# Nanobody substitutions against a bacterial zinc-finger protein

The target is a zinc-finger domain-containing protein from a Pseudonocardiaceae bacterium, and the sequence here may be just one domain of it. The site combines strands near its N-terminus with helices and loops in its C-terminal half.

Target sequence: MILWQLNDSSRHGYDAPAPIIGDQVRALCGVSLVITREGLTEDAWEGRPPLCVDCATAYVERHAMATQP

Starting nanobody (VHH): QVQLQESGGGLVQAGGSLRLSCAASGSVDGIHIEGWYRQAPGKEREFVAGITRDGGTLYADSVKGRFTISRDNDTVYLQMNSLKPEDTAVYYCAALKFGDSNEFGAQFYWGQGTQVTVSS

Predicted complex (target, then binder):
């Protein structure tokens, strides 16, 4: 499933079964991330940091077929 | 819930332009992405363009440089220029509300679709 992690000033998506603190993962945009507890907080998701545009693009393209009417 | 009302579809010659509109109403707080998908006969629905809550724009490779998405308050516009017969499809407005935390899946809300036909 796609999980989201604050990295630098943006939220990045990655494909994993769960967020494991300390793991290094590759975002949908291709950057490497380290999963942190700070990047999982409600502040990271409540619209303060923007979505990484490349990650968001990959997300919406991946979900086109799964959510068809 | 969210209601989406589309307009602007139609018939146009190749090389022409159309502008689609999508007005959102209802529980619009918490929408992370608004945008457009399209589905041609016999094909899978595909993403076209989107705009994030903070103004970031998303484009499929097939439309980059020809289509421009924008937002004015609760209305999202898709300006489609240099239209090709391959752009013929039903265009669906969509709104994506992500859940809270990093476990969110998107809730998708859909318009009823508007036909765009590009004749050669």
């Amino acid at each position: 499933m796609i999980l989201w992690q604050l990295n630098d000033s943006s939220r990045h998506g990655y494909d994993a079964p769960a967020p494991i603190i300390g793991d290094q993962v590759r975002a949908l945009c291709g950057v490497s991330l380290v999963i942190t507890r700070e990047g999982l907080t409600e502040d990271a998701w409540e619209g303060r940091p923007p979505l990484c545009v490349d990650c968001a693009t990959a997300y919406v393209e991946r979900h086109a077929m799964a959510t068809q009417p | 819930q969210v209601q989406l009302q589309e307009s602007g579809g139609g018939l146009v010659q190749a090389g022409g332009s159309l502008r689609l509109s999508c007005a959102a109403s209802g529980s619009v707080d918490g929408i992370h992405i608004e945008g457009w998908y399209r589905q041609a006969p016999g094909k899978e629905r595909e993403f076209v363009a989107g705009i994030t809550r903070d103004g970031g724009t998303l484009y499929a490779d097939s439309v980059k440089g020809r289509f421009t998405i924008s937002r004015d308050n609760d209305t999202v516009y898709l300006q489609m220029n240099s239209l090709k017969p391959e752009d013929t499809a039903v265009y669906y407005c969509a709104a994506l509300k992500f859940g809270d935390s990093n476990e969110f899946g998107a809730q998708f809300y859909w318009g009823q679709g508007t036909q765009v036909t590009v004749s050669s």

All structures and changes in binding are computed predictions, not measurements. Numbering runs sequentially along each chain, not by an antibody scheme. Each variant is made from, and compared with, the best design so far, called the reference. Substitutions are always in the nanobody.

## 1. Asp54→Phe, Leu58→Ile, Phe104→Tyr

With Asp54→Phe and Leu58→Ile in CDR2 and Phe104→Tyr in CDR3, predicted affinity falls. In the reference, these positions respectively meet target Pro50, Val53 with Ala56, and Trp4 with Trp45. The variant cannot be placed reliably on the target, and no single substitution can be blamed.

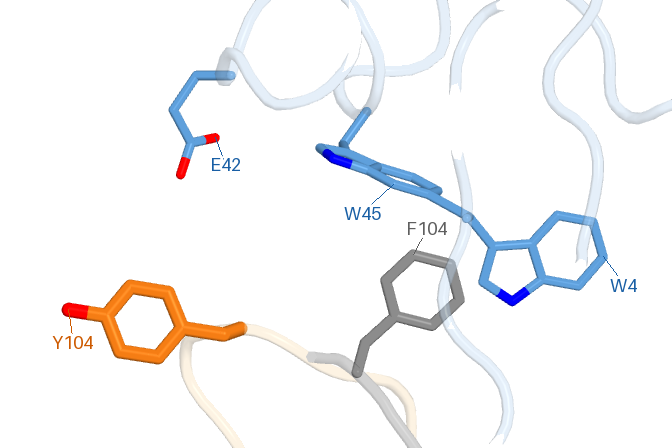
Phe104→Tyr near target Trp4 and Trp45, overlaid on the reference pose, with the old side chain gray, the new one orange and target residues blue. Throughout, dashed lines are the polar contacts of just the one model drawn; only those that persist from model to model count as bonds in the text.

## 2. Asp54→Gln

Asp54→Gln alone is predicted to weaken binding. The aspartate rests against target Pro50, while the glutamine variant's pose is uncertain. Glutamine is longer and neutral, so the lost negative charge may matter near target Arg11 and Arg48.

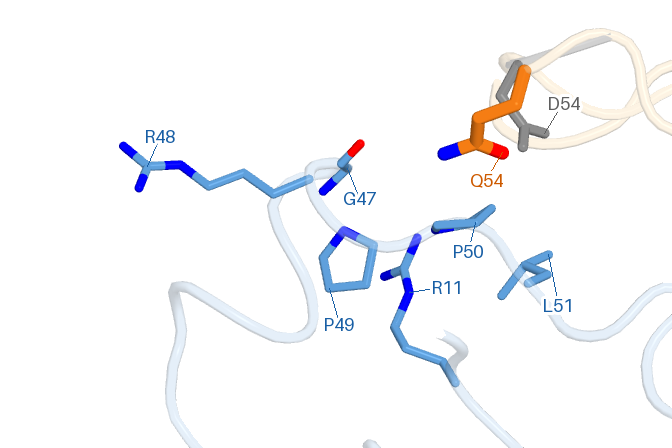
Asp54→Gln overlaid on the reference pose, with target Arg11, Arg48 and Pro50.

## 3. Leu58→Ile, Phe98→Glu, Asp100→Gln

Combining Leu58→Ile with the CDR3 substitutions Phe98→Glu and Asp100→Gln is predicted to impair binding. Originally Leu58 contacts target Val53 and Ala56, Phe98 lies against Leu51 and Tyr59, and Asp100 grazes Glu42. A carboxylate may suit the hydrophobic surroundings of position 98 poorly, but there is no dependable pose and that substitution is not isolated.

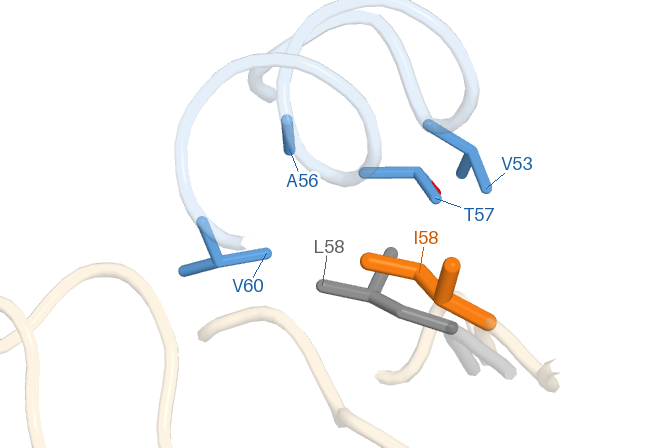
Leu58→Ile with target Val53, Ala56, Thr57 and Val60.

## 4. Ile33→Leu, Asp54→Ser, Thr57→Val

The variant carrying Ile33→Leu in CDR1 and Asp54→Ser and Thr57→Val in CDR2 is predicted to bind worse. The original residues touch target Leu51, Pro50 and, marginally, Val53. The new contacts are unresolved. Losing Asp54 could suffice, though reshaping position 33 may also contribute.

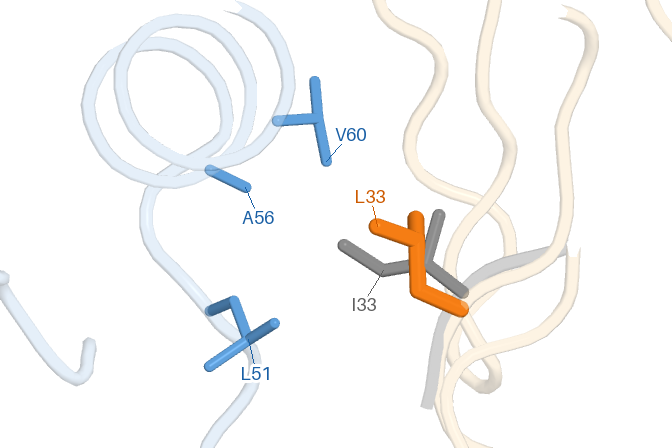
Ile33→Leu overlaid on the reference pose, with target Leu51, Ala56 and Val60.

## 5. Ser101→Ile

Ser101→Ile in CDR3 leaves predicted affinity about the same and is not kept. Serine only brushes target Glu42 and Trp45. Without a trustworthy pose, it is unclear whether the larger hydrophobic side chain finds a partner.

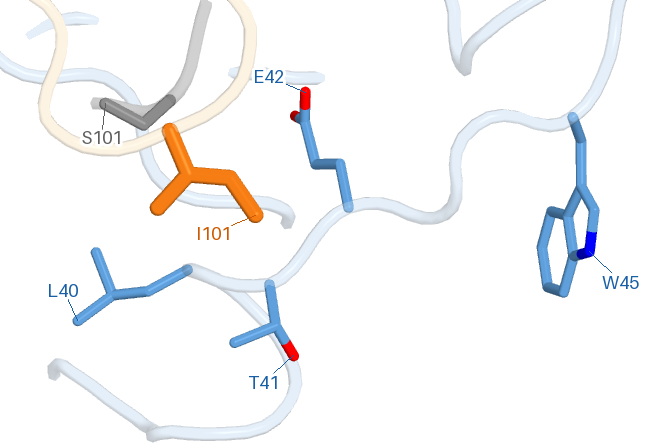
Ser101→Ile with target Leu40, Thr41, Glu42 and Trp45.

## 6. Asn102→Arg

Predicted binding is essentially unchanged by Asn102→Arg in CDR3, so the reference stays. Asparagine sits against target Trp4, Leu40 and Trp45, whereas arginine forms a salt bridge with Glu42. Elsewhere, nanobody Arg45, Phe104 and Phe108 lose contact with target Gln68, Trp4 and Thr67, respectively. The new charge pair may merely offset the lost packing.

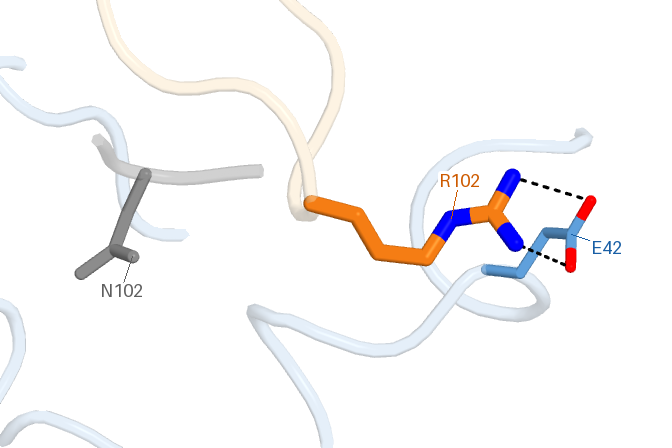
Asn102→Arg beside target Glu42, with the reference overlaid on the new pose.

## 7. Asp54→Ala

Predicted affinity falls with Asp54→Ala. The side chain facing target Pro50 shrinks to a methyl group, and no clear pose emerges. Since both a longer and a shorter neutral residue do worse, the carboxylate itself may be what matters.

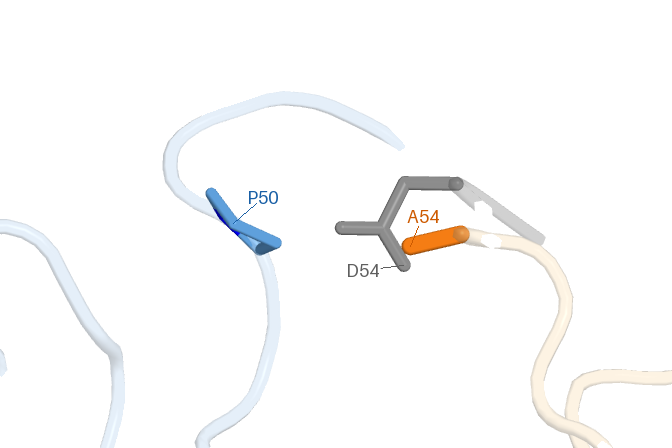
Asp54→Ala beside target Pro50.

## 8. Phe108→Lys

Phe108→Lys, late in CDR3, is predicted to impair binding. The phenyl ring lies against Thr67 in the target's C-terminal tail. The lysine variant has no reliable placement, but a flexible, charged chain is plausibly a poor substitute for a flat packing surface.

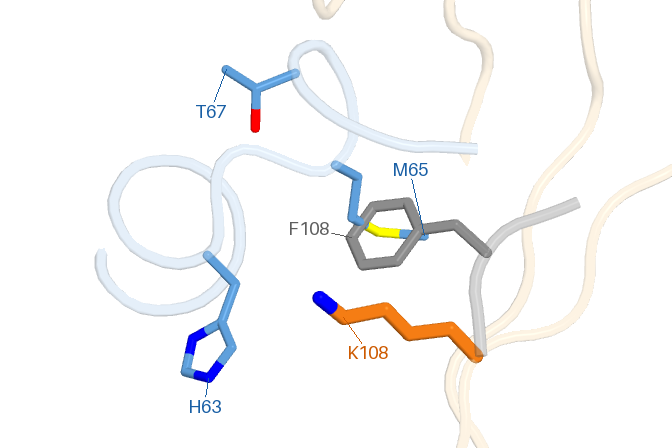
Phe108→Lys with target His63, Met65 and Thr67.

## 9. Leu96→Lys

With Leu96→Lys near the start of CDR3, the nanobody is predicted to bind worse. Leucine just reaches target Val60, and lysine's contacts cannot be assigned. Placing a charge beside this hydrophobic helix face may be costly.

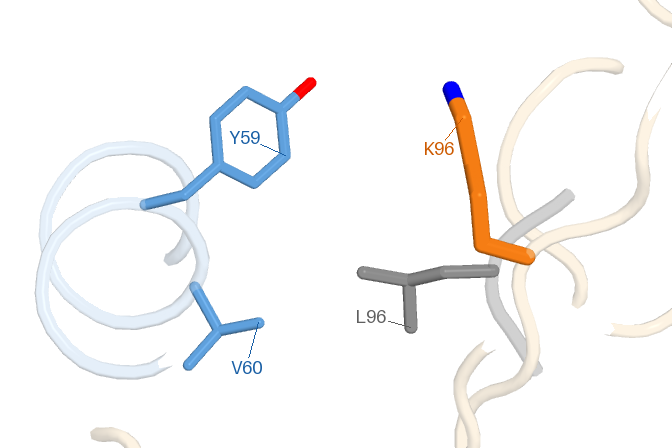
Leu96→Lys overlaid on the reference pose, with target Tyr59 and Val60.

## 10. Phe108→Leu

Phe108→Leu is predicted to weaken binding. It replaces the ring against target Thr67 with a smaller aliphatic group, and the resulting pose is uncertain. Together with the lysine result, this suggests that the position needs size or aromatic character beyond simple hydrophobicity.

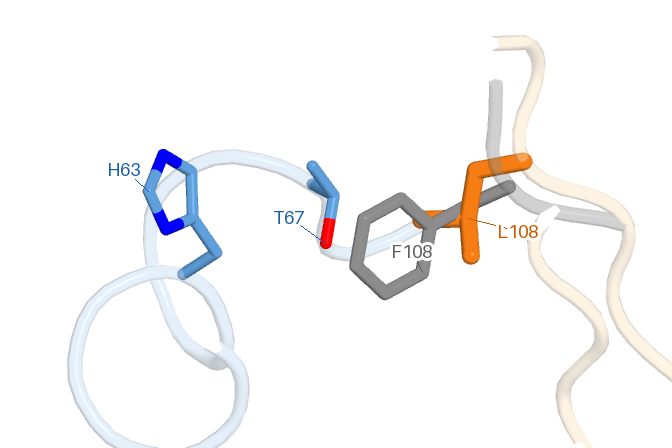
Phe108→Leu overlaid on the reference pose, with target His63 and Thr67.

## 11. Leu96→Ile

Predicted affinity rises with Leu96→Ile, and this variant becomes the reference. Where leucine skimmed target Val60, isoleucine packs against Tyr59. Nanobody Tyr37, Asn102 and Phe108 gain packing with target Val60, Leu3 and Ala66, respectively, while contacts with target Leu40, Met65 and Gln68 are lost. Unlike lysine, isoleucine keeps the position nonpolar, and its branch nearer the backbone may fit the helix better than leucine's.

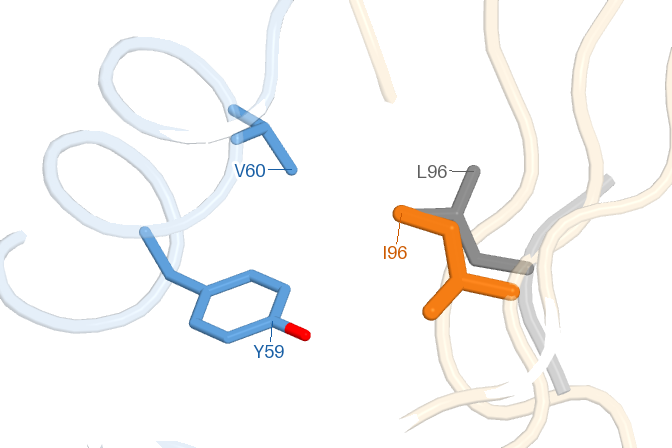
Leu96→Ile with target Tyr59 and Val60.

## 12. Phe108→Trp

Phe108→Trp is predicted to strengthen binding and is carried forward. In the Ile96 reference, phenylalanine contacts target Tyr59, His63 and Ala66. Tryptophan keeps Tyr59 and His63 and reaches Thr67 instead of Ala66, while nanobody framework Arg45 gains a hydrogen bond to the Thr67 backbone. The broader ring probably covers the end of the helix better, consistent with the lysine and leucine results.

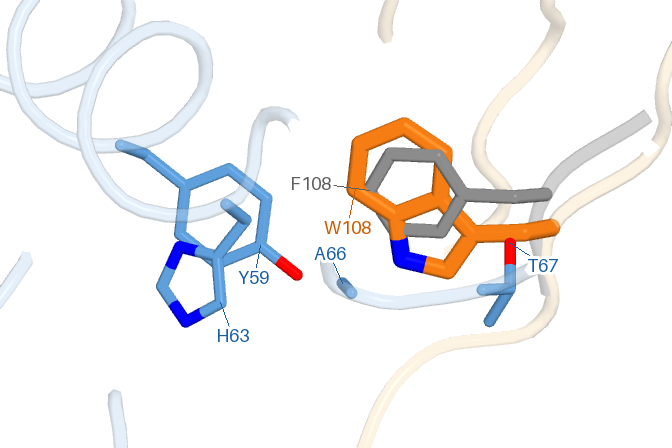
Phe108→Trp with target Tyr59, His63, Ala66 and Thr67.

## 13. Asn102→Gly

Asn102→Gly makes little difference to predicted affinity, and the reference stands. By now the asparagine has no consistent target contact, and glycine only grazes target Leu3. Tolerance of both arginine and glycine suggests that this side chain contributes little.

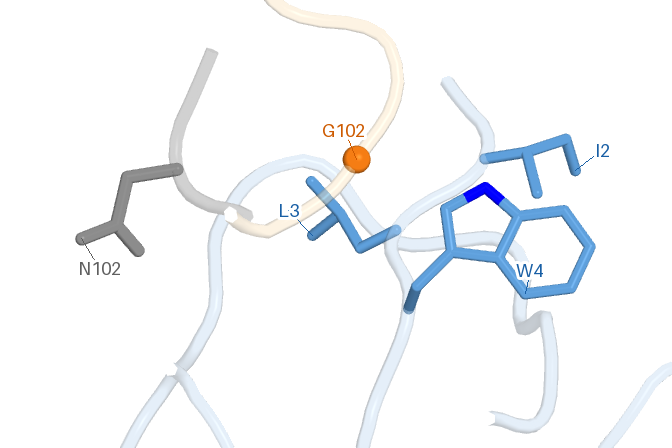
Asn102→Gly near target Ile2, Leu3 and Trp4, with the reference overlaid on the new pose.

## 14. His32→Asp, Phe98→Val, Asn102→Gly

Together, His32→Asp in CDR1 and Phe98→Val and Asn102→Gly in CDR3 are predicted to improve binding, and all three enter the reference. Histidine hydrogen-bonds to target Arg11, whereas aspartate forms salt bridges with both Arg11 and Arg48 and touches Leu51. Valine retains phenylalanine's contact with target Trp4 and trades Tyr59 for Leu51. Position 102 still lacks a stable partner.

Target Arg48 also gains hydrogen bonds with the backbones of nanobody Gly30 and Gly99, plus a salt bridge with Asp100. Nanobody Leu58 and Ile96 lose their contacts with target Val53 and Tyr59. The polar network around the arginines is a likely source of the gain, though the substitutions' shares cannot be separated here.

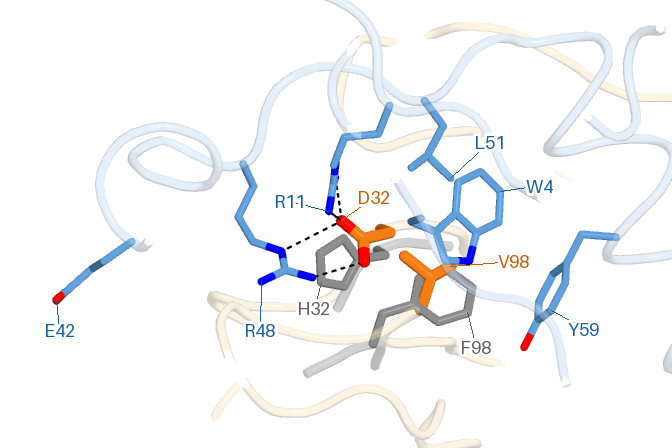
Phe98→Val and His32→Asp with target Trp4, Arg11, Arg48, Leu51 and Tyr59.

## 15. Arg53→Glu, Leu58→Tyr, Trp108→Val

Predicted affinity falls sharply when the CDR2 substitutions Arg53→Glu and Leu58→Tyr accompany Trp108→Val. Arg53 packs against target Arg48 despite their like charges, while glutamate scarcely reaches Arg11, Arg48 or Pro50. Position 58 shifts from target Ala56 to Val53 and Thr57. At 108, valine keeps only target His63, losing tryptophan's hydrogen bond to Tyr59 and its packing with Tyr59 and Thr67.

The salt bridge from nanobody Asp100 to target Arg48 also disappears, and new contacts by nanobody Ile96 and Phe104 evidently do not compensate. A cost for removing the large ring fits the earlier results at 108, but any of the three substitutions may contribute.

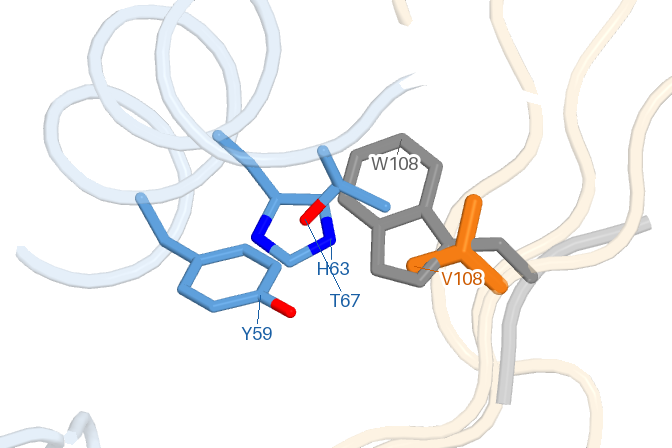
Trp108→Val with target Tyr59, His63 and Thr67.

## 16. Thr52→Leu

The CDR2 variant Thr52→Leu is predicted to bind better and becomes the reference. Threonine hardly reaches target Ala56, whereas leucine settles against both Val53 and Ala56. The longer nonpolar side chain probably fills space along the helix. The gain comes even though nanobody Asp54 loses contact with target Pro50.

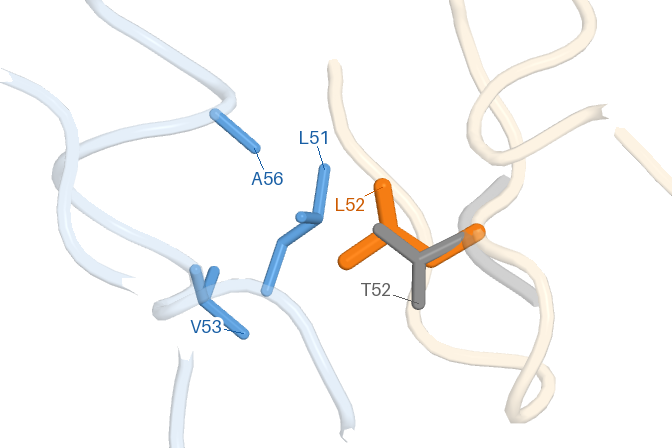
Thr52→Leu with target Leu51, Val53 and Ala56.

## 17. Asp100→Arg

Asp100→Arg is predicted to impair binding. The charge reversal exchanges a salt bridge with target Arg48 for one with Glu42. Arg48 also loses its hydrogen bond to the nanobody's Gly99 backbone and its like-charge contact with Lys97, while nanobody Asp54 regains target Pro50. The new ion pair seems worth less than one embedded in the Arg48 network.

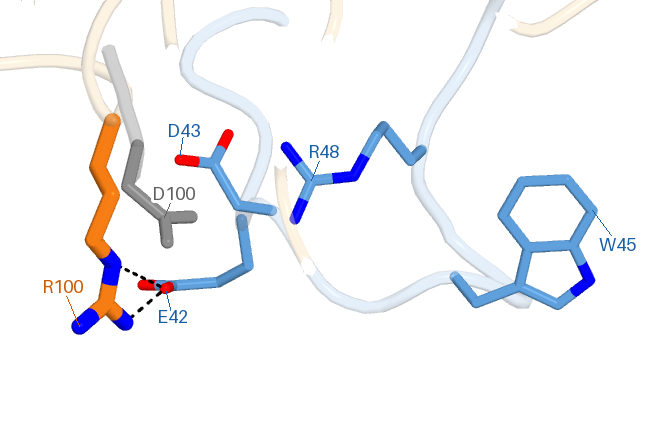
Asp100→Arg with target Glu42, Asp43, Trp45 and Arg48.

## 18. Asp32→Gly

Asp32→Gly is predicted to weaken binding greatly. The salt bridges to target Arg11 and Arg48 vanish, leaving only a faint contact with Leu51. Nanobody Gly30 and Lys97 disengage from Arg48, and nanobody Arg53 now lies near the similarly charged Arg11. This single substitution supports Asp32 as an anchor of the network, though glycine's flexibility may add to the loss.

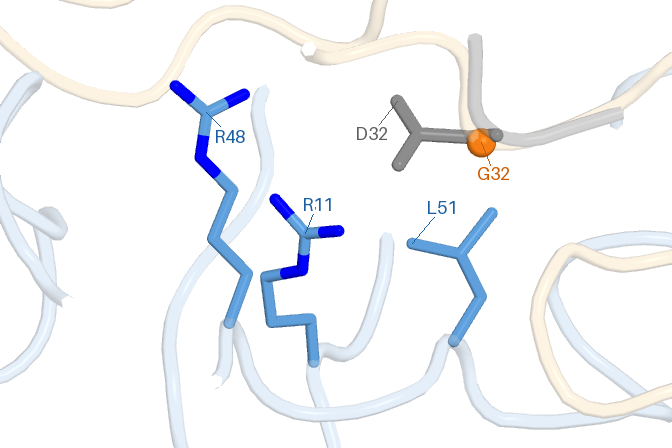
Asp32→Gly with target Arg11, Arg48 and Leu51.

## The final design and what the predictions favor

The best design is variant 16, which is predicted to bind far better than the starting nanobody. It carries His32→Asp, Thr52→Leu, Leu96→Ile, Phe98→Val, Asn102→Gly and Phe108→Trp.

Final sequence: QVQLQESGGGLVQAGGSLRLSCAASGSVDGIDIEGWYRQAPGKEREFVAGILRDGGTLYADSVKGRFTISRDNDTVYLQMNSLKPEDTAVYYCAAIKVGDSGEFGAQWYWGQGTQVTVSS

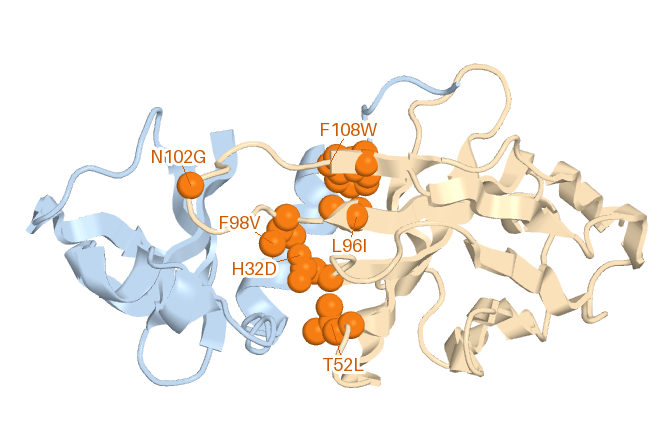
The final complex, with the target pale blue, the nanobody pale orange and side chains that differ from the start as orange spheres.

The predictions favor acidic side chains facing the target's basic patch: nanobody Asp32 bridging target Arg11 and Arg48, and nanobody Asp100 pairing with Arg48 alongside backbone hydrogen bonds. Aspartate is also preferred at 54, although it is tested only in the starting design and its contacts do not explain why.

Along the target helix from Val53 to His63, they favor well-fitted hydrophobic residues: leucine at 52, isoleucine at 96 and a large aromatic at 108, with tryptophan the best of those tried. Nanobody Ile33 and Val98 cover target Leu51, while the unvaried framework residues Tyr37, Phe47 and Trp110 meet the helix and tail. Positions 101 and 102 appear tolerant.

By the same predictions, the substitutions to avoid are those that remove the acid at 32 or 54, reverse the charge at 100, put lysine at 96, or replace the ring at 108 with a charged or smaller aliphatic side chain.